# Reading a nanobody interface on BluF

The target is the blue light- and temperature-regulated antirepressor BluF from Alphaproteobacteria, possibly a single domain of it.

Target sequence: MIASGIARAGGKAIADLIHIIYASQPFGYDSAILSNILNEARACNGRDEITGALVCRQDIYLQLLEGPSEPVEAAYSRICRDDRHVGINKLVSGRIESRMFGNWAMLHDPARSLIWTQDQIADGILDRTPAPEIVAMFESVSRNARPEHQS

Starting nanobody, numbered sequentially along the chain: QVQLQESGGGLVQAGGSLRLSCAASGRTSSIDNVGWFRKAPGKEREFVAAIRWSTGRIYYADSVKGRFAFSRDNAKNTVYLQMNSLKPEDTAVYYCVAQVEIPRTSGRRYFYIYWGQGTQVTVSS

The predicted pose of the binder on its target:
């Protein structure tokens, strides 16, 4: 695993596969707003080789974007300028070796794997949560989304 | 903390009009969004209309576009929802909702959501 990453990284990972994880706060959590967000994300991500997941609860959106560094950074910049999302906070960013959500332009999770309560979020728990723990939550999202019989 | 007081609900015949008001008091200087949601029996709560305070941009749900008009009075910290051409399907409790930035010591922004008590709108056929 490490050896295959090292062999592949013979100086050739020029595009830098990265991820960004951010939180934002819904205004008007309802199905129509969520559908619009998902449709726009899937269209843009498919075009730019971005994959990821959006975890949705009435008090918070958590999104992971992964892909080539320039498209991912550009997507995040557009997200930060979109007034339909408030309270946008970048929680994690950096290089990654492989995609966690490679089969999804944007996987939707209705918060099955979300470990933080609404009160904890309101009290700022995510500002104090180490990056590996936030990533682990998305690993759980990815595991729960795998089809039992995809062949 | 922000307190929201709705008014203007009532009983009206189909095709009629009502104007809802929502007055905000308390720490109103950090309001970022104000809007209206409604809840009808047997339905999920749904978005109706909102304004982004800083830009003045107004958003409507598709079901009310062209019939409802959102406006604000900055001097009174009050928003209005003019509801025209009302239908029985518009019958619901209407809630004023405000999203307000909370000061924190970190550089990360956080917003708290305040809900009014709701006002009943009933549209009879």

Every structure here is a computer model, and every binding outcome is a prediction made from such models, not a measurement.

## CDR1 and CDR3 around F27

The first candidate carried V34P + R109Y + Y110F into the starting design, the first incumbent. V34, in CDR1, grazed the target's F27. In CDR3, R109 made slight contact with Q25, G87 and N89, while Y110 lay against Q25, I121 and A122. With these substitutions, the binder likely ranks below the incumbent. The model found no dependable placement for the variant, so its new contacts can't be read. Proline's rigid ring may have disturbed CDR1, though the three changes can't be separated.

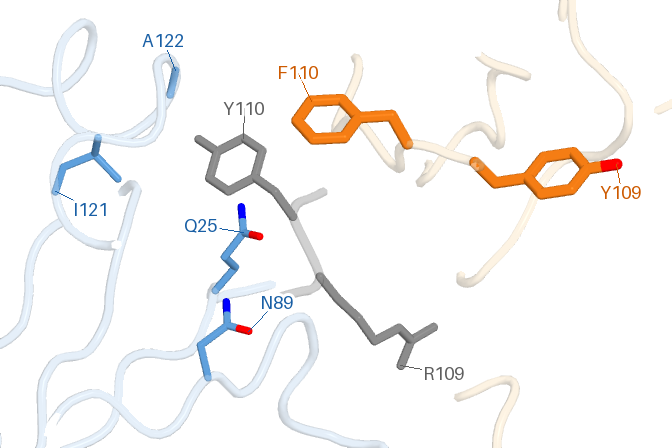
Y110F and R109Y, with the old side chains in gray, the new ones in orange and target residues Q25, N89, I121 and A122 in blue; the variant is laid onto the earlier pose. These views use one predicted model apiece and draw its polar contacts as dashes; the text counts only contacts that most of the models share.

The starting design stayed in place, and the next candidate was R109K + F111L + Y112F, all in CDR3. F111 packed against V86 and G87, and its backbone hydrogen-bonded to Q25. Y112 had no lasting contact. If this trio is made, binding is likely to be poorer. Again the modelled placement was too uncertain to interpret. Leucine may fill the space beside V86 and G87 less well than phenylalanine.

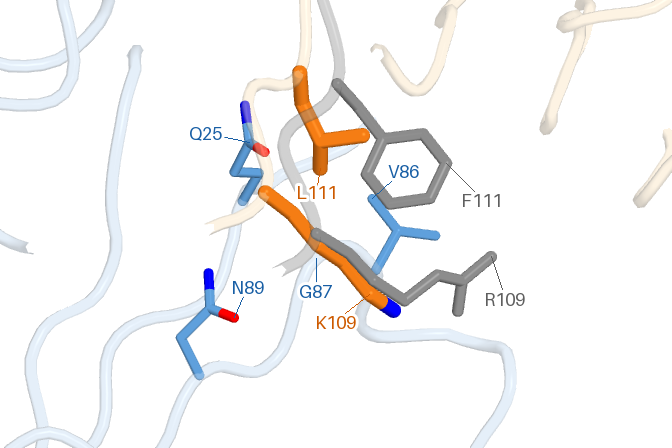
F111L and R109K laid onto the earlier pose, with target residues Q25, V86, G87 and N89.

Still from the starting design came A50F + Q99I + I113E. A50, in CDR2, packed on F27. Q99, in CDR3, rested on F27 and V86 while its side chain hydrogen-bonded to the backbone of P26; I113 only brushed P26. The variant is predicted to bind less strongly than the incumbent, and its docking was unresolved. One plausible cost is the link to P26, since isoleucine's side chain cannot hydrogen-bond.

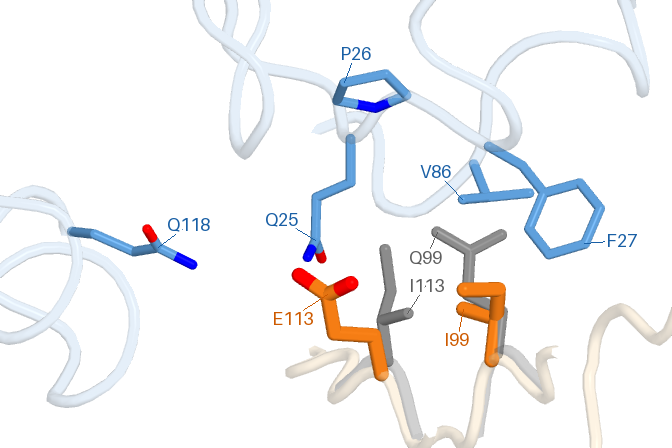
Q99I and I113E laid onto the earlier pose, with target residues P26, F27, V86, Q25 and Q118.

## Position 110 and its neighbors

With the incumbent unchanged, N33I + Y110W + I113R was next. N33, in CDR1, packed on F27; Y110 and I113 had the contacts already described. Predicted binding strength seems lower than the incumbent's. No trustworthy arrangement emerged, and the old contacts alone don't say which substitution was at fault.

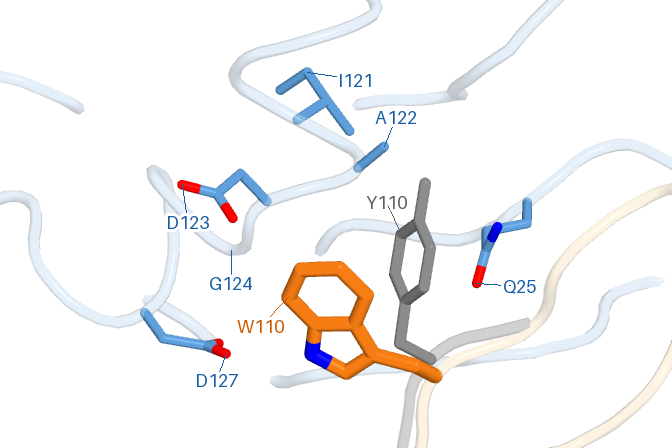
Y110W laid onto the earlier pose, with target residues Q25, I121, A122, D123, G124 and D127.

The following candidate, D32L + V34M + S106N, again started from the original design. All three residues sat at the edge of contact: D32 near V86, V34 near F27, and S106, in CDR3, near D127. As a predicted interface, this one is likely worse than the incumbent. The model could not place it reliably, and such slight starting contacts don't explain the loss.

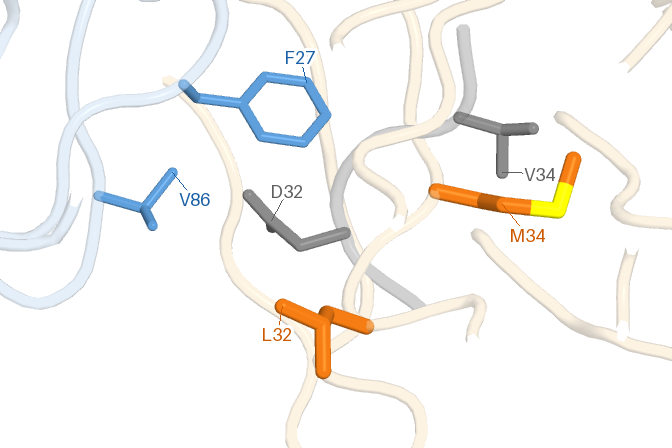
V34M and D32L, with target residues F27 and V86.

I102L + Y110W + I113R then went into the same starting design. I102, in CDR3, had no steady contact with the target; Y110 packed on Q25, I121 and A122, and I113 barely met P26. With these substitutions, the binder likely ranks far above the incumbent, so it became the new one. W110 kept its predecessor's three neighbors, and L102 still touched nothing steadily. R113's side chain, however, hydrogen-bonded to the backbones of P26, F27 and Q58. That long, polar reach probably helped. Framework residue F47 also gained packing on F27, G28 and Y29, while losing its backbone hydrogen bond to D30. The earlier candidate with W110 and R113 carried N33I instead of I102L, so the partner mattered, though which of those two made the difference is unresolved.

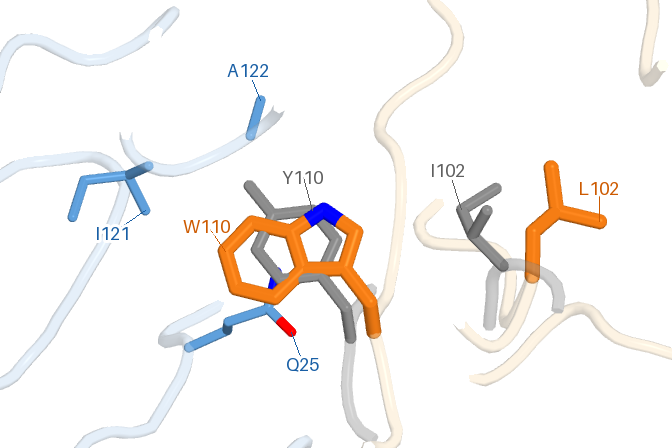
Y110W and I102L, with target residues Q25, I121 and A122.

On this new incumbent, the next candidate placed D32E + R108D + Y112G. R108, in CDR3, packed on N89 and D127 and formed a salt bridge with D127. D32 grazed V86, and Y112 grazed A122. If these changes are made, binding is likely to be far poorer. The predicted complex was not well defined. R108D probably hurt by setting a negative charge against the target's negative D127.

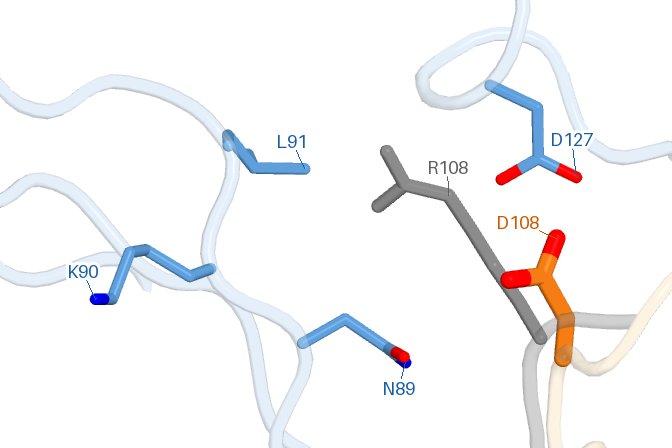
R108D laid onto the earlier pose, with target residues N89, K90, L91 and D127.

The incumbent with L102, W110 and R113 remained the base for S30G + D32A + Y112R. S30, in CDR1, had no steady contact, while D32 and Y112 made only the slight ones just noted. The variant is predicted to bind more strongly than the incumbent, and it took over. A32 now packed on V86, and R112 formed a salt bridge with D123, a pairing of opposite charges that likely contributed. Nearby, R108's side chain gained a hydrogen bond to the backbone of K90, and W110 gained packing on N89 and L126. R104 lost its salt bridge with D127 and its hydrogen bonds to the backbones of I121 and A122.

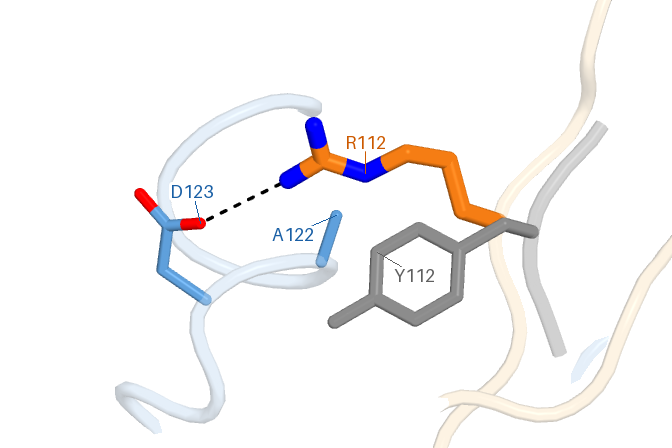
Y112R, with target residues A122 and D123.

## CDR3 and CDR2 between D127 and D83

Y59E + S106H + W110M was built on that latest incumbent. Y59, in CDR2, packed on I33, and S106 hydrogen-bonded to D127. W110 packed on N89, I121, L126 and D127 and also hydrogen-bonded to D127. Predicted binding strength seems far lower than the incumbent's, with no settled pose. Methionine lacks tryptophan's broad aromatic surface, which may be part of the reason.

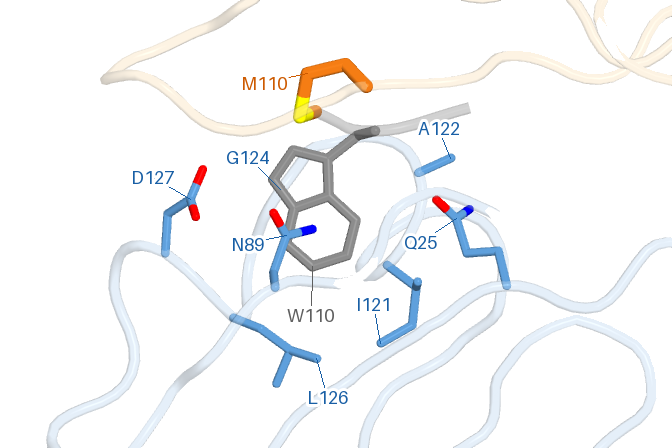
W110M laid onto the earlier pose, with target residues Q25, N89, I121, A122, G124, L126 and D127.

The same incumbent then received R52N + Q99E + R109H. R52, in CDR2, packed on D83, and its side chain hydrogen-bonded to D83's backbone. Q99 held P26, F27 and V86 as before, and R109's backbone hydrogen-bonded to N89. As a predicted interface, this is likely far worse than the incumbent, and the binder's position was left in doubt. Glutamate's negative charge may suit this spot less than glutamine's neutral amide.

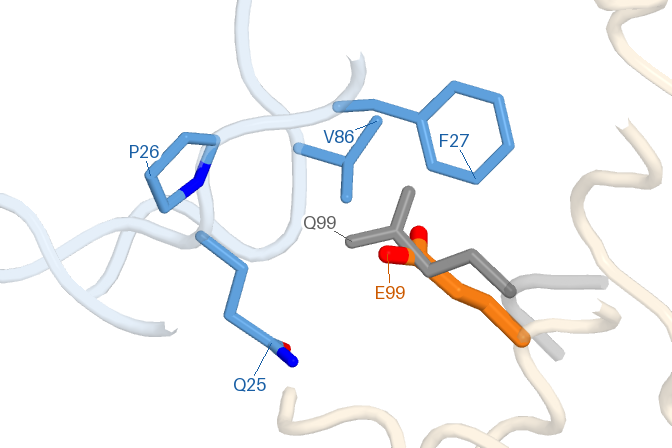
Q99E, with target residues Q25, P26, F27 and V86.

Q99E returned in R57Y + Q99E + S106G, on the unchanged incumbent. R57, in CDR2, packed on D83 and formed a salt bridge with it, while S106 hydrogen-bonded to D127. With these substitutions, the binder likely ranks far below the incumbent, and its modelled seat was unreliable. Glycine has no side chain with which to keep S106's bond to D127, a possible contributor.

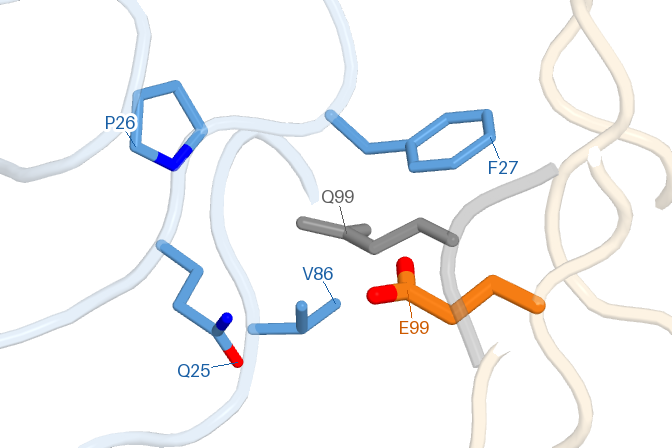
Q99E in this second combination, with target residues Q25, P26, F27 and V86.

T55G + R57N + V97A also started from the incumbent. T55, in CDR2, grazed D83, R57 held its salt bridge there, and V97, in CDR3, packed on F27. If these are made, binding is likely to be comparable, so the incumbent was kept. G55 lost steady contact, N57 merely skimmed D83, and A97 still packed on F27. The R57 salt bridge therefore appears to add little to the prediction.

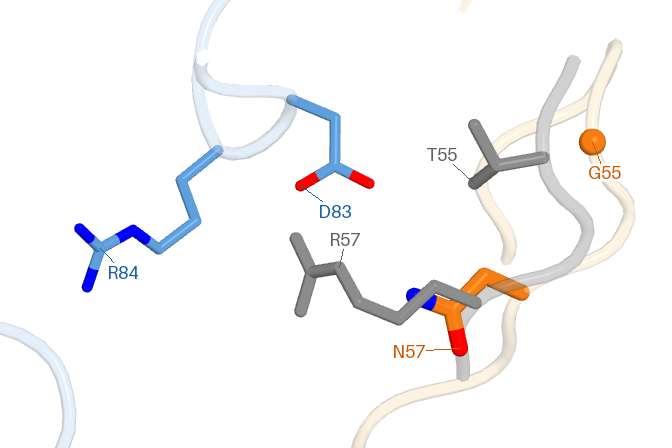
R57N and T55G, with target residues D83 and R84.

Next on the incumbent was R52N + T55Y + S106E, replacing the D83 contacts of R52 and T55 and the D127 hydrogen bond of S106. The variant is predicted to bind far less strongly than the incumbent. It was modelled in a different pose: Y55 hydrogen-bonded to D119 and packed on A122, N52 lightly met Q25, and E106 had no steady contact. Repulsion between E106 and D127 may have disfavored the original arrangement.

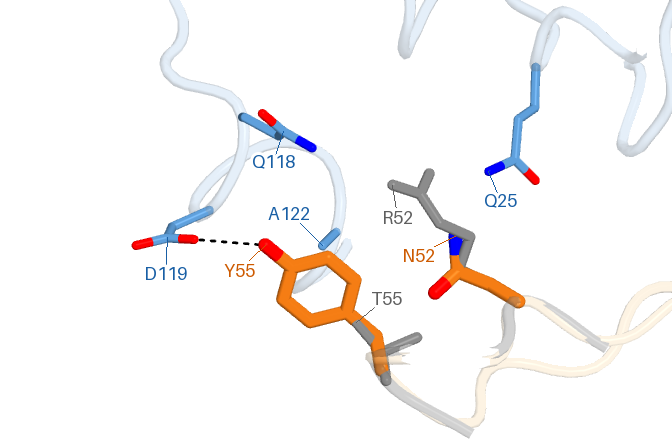
T55Y and R52N, with the old binder laid onto the new pose and target residues Q25, Q118, D119 and A122.

## Across F27 from CDR1 to CDR2

N33Q + G35R + F111W was tried on the same incumbent. N33 packed on F27, G35 in CDR1 just reached it, and F111 sat by V86 and G87 with its backbone bonded to Q25. Predicted binding strength seems far lower than the incumbent's. The pose shifted, even as Q33 hydrogen-bonded to P26's backbone and packed on F27 and V86, R35 bonded to Q58's backbone, and W111 packed on Q25, G87 and I121 and bonded to G87's backbone. F37 and V97 lost their packing on F27, and F47 lost I33. Added bulk at 35 and 111 may have forced the shift.

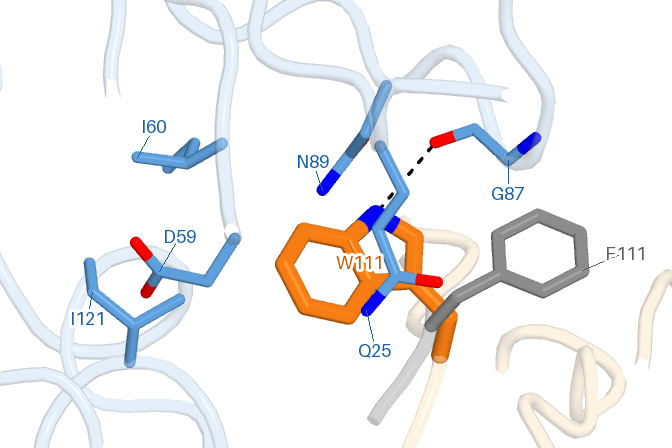
F111W, with the old binder laid onto the new pose and target residues Q25, D59, I60, G87, N89 and I121.

From the unchanged incumbent came R57Y + Y59K + W110I, touching R57's bridge to D83, Y59's packing on I33 and W110's contacts around D127. As a predicted interface, it is likely far worse than the incumbent, without a convincing pose. Isoleucine offers neither an aromatic ring nor a hydrogen-bonding side chain at 110, a likely handicap.

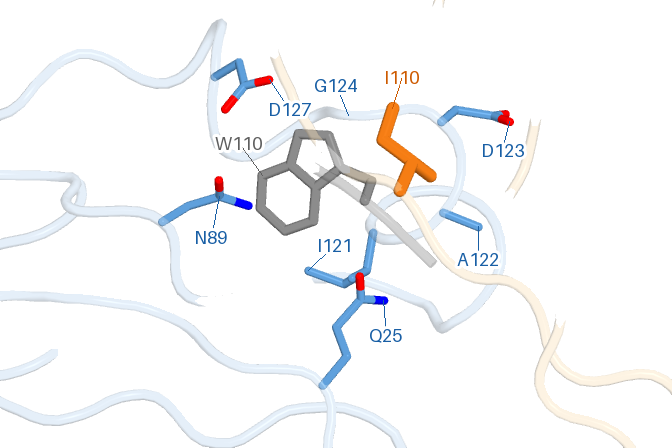
W110I, with target residues Q25, N89, I121, A122, D123, G124 and D127.

V34T + R52Y + V97N also built on the incumbent, where V34 skimmed F27, R52 held D83 and V97 packed on F27. With these substitutions, the binder likely ranks alongside the incumbent, which was retained. T34 and N97 kept their predecessors' contacts. Y52 packed on F27, D83 and R84, and its side chain hydrogen-bonded to the backbones of F27 and R84. Tyrosine, both aromatic and polar, seems able to replace arginine here.

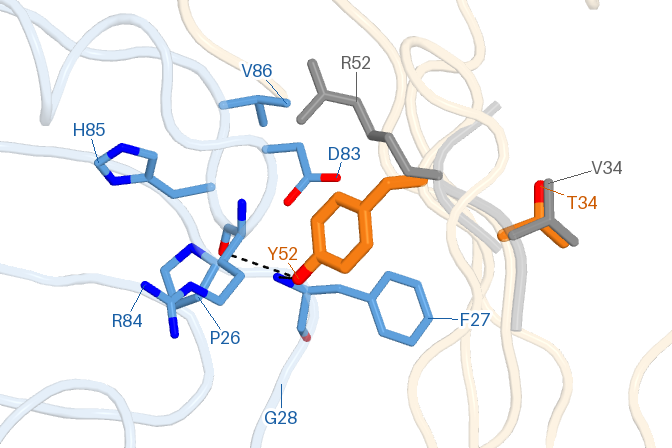
R52Y and V34T, with target residues P26, F27, G28, D83, R84, H85 and V86.

R57T + Y59R + R113L was set on the same incumbent. R57 bridged to D83, Y59 packed on I33, and R113's side chain hydrogen-bonded to F27's backbone. If these are made, binding is likely to be poorer. T57 had no steady contact, R59 hydrogen-bonded to F27's backbone, L113 packed on F27, and R108 lost its packing on D127. Leucine cannot replace R113's hydrogen bond, which may account for some of the loss.

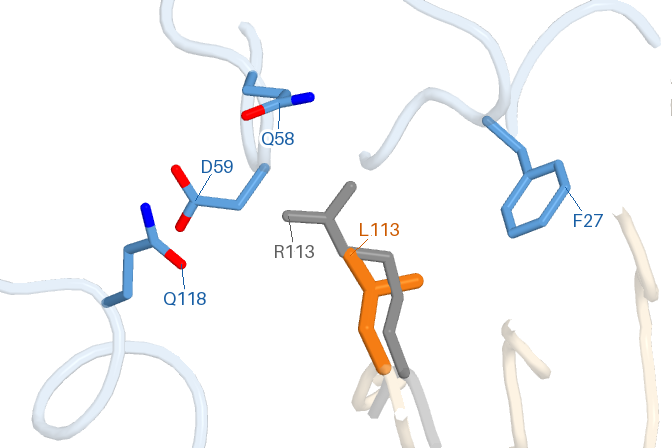
R113L, with target residues F27, Q58, D59 and Q118.

## The complete interface

The best design overall is the incumbent carrying S30G, D32A, I102L, Y110W, Y112R and I113R, predicted to bind far better than the start.

Final nanobody: QVQLQESGGGLVQAGGSLRLSCAASGRTSGIANVGWFRKAPGKEREFVAAIRWSTGRIYYADSVKGRFAFSRDNAKNTVYLQMNSLKPEDTAVYYCVAQVELPRTSGRRWFRRYWGQGTQVTVSS

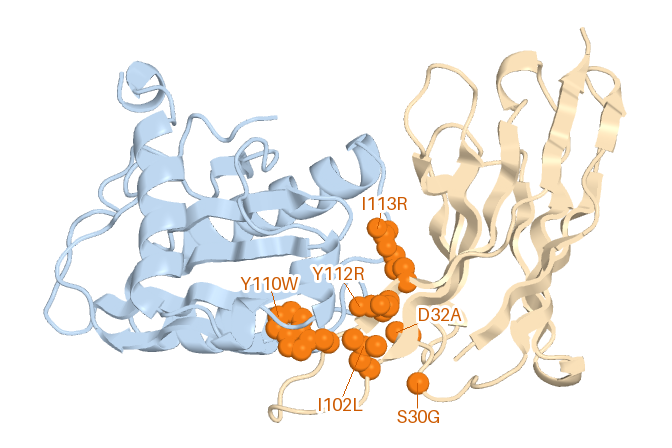
The whole final complex, with the target in pale blue, the binder in pale orange and the side chains that differ from the start as orange spheres.

## What this target wants from a binder

The predictions favor a CDR3 that combines aromatic packing with well-placed positive charge. Tryptophan at 110 suits the surface formed by N89, I121, L126 and D127; methionine and isoleucine appeared only in losing combinations. Arginines at 108 and 112 face D127 and D123, so negative charge there is best avoided. Arginine at 113 can reach F27's backbone, but it also appeared in one losing candidate.

F27 is the shared center, touched from CDR1, CDR2, CDR3 and the framework. Glutamine at 99 and phenylalanine at 111 look worth keeping, as every candidate that changed either one fell behind, always alongside other substitutions. The same caution covers S106 beside D127 and Y59 beside I33.

CDR2 offers more freedom near D83: tyrosine at 52 and asparagine at 57 were each tolerated in a combination. So were alanine and asparagine at 97, against F27. More contacts did not guarantee a better prediction, so preserving the overall pose matters as much as adding a new bond.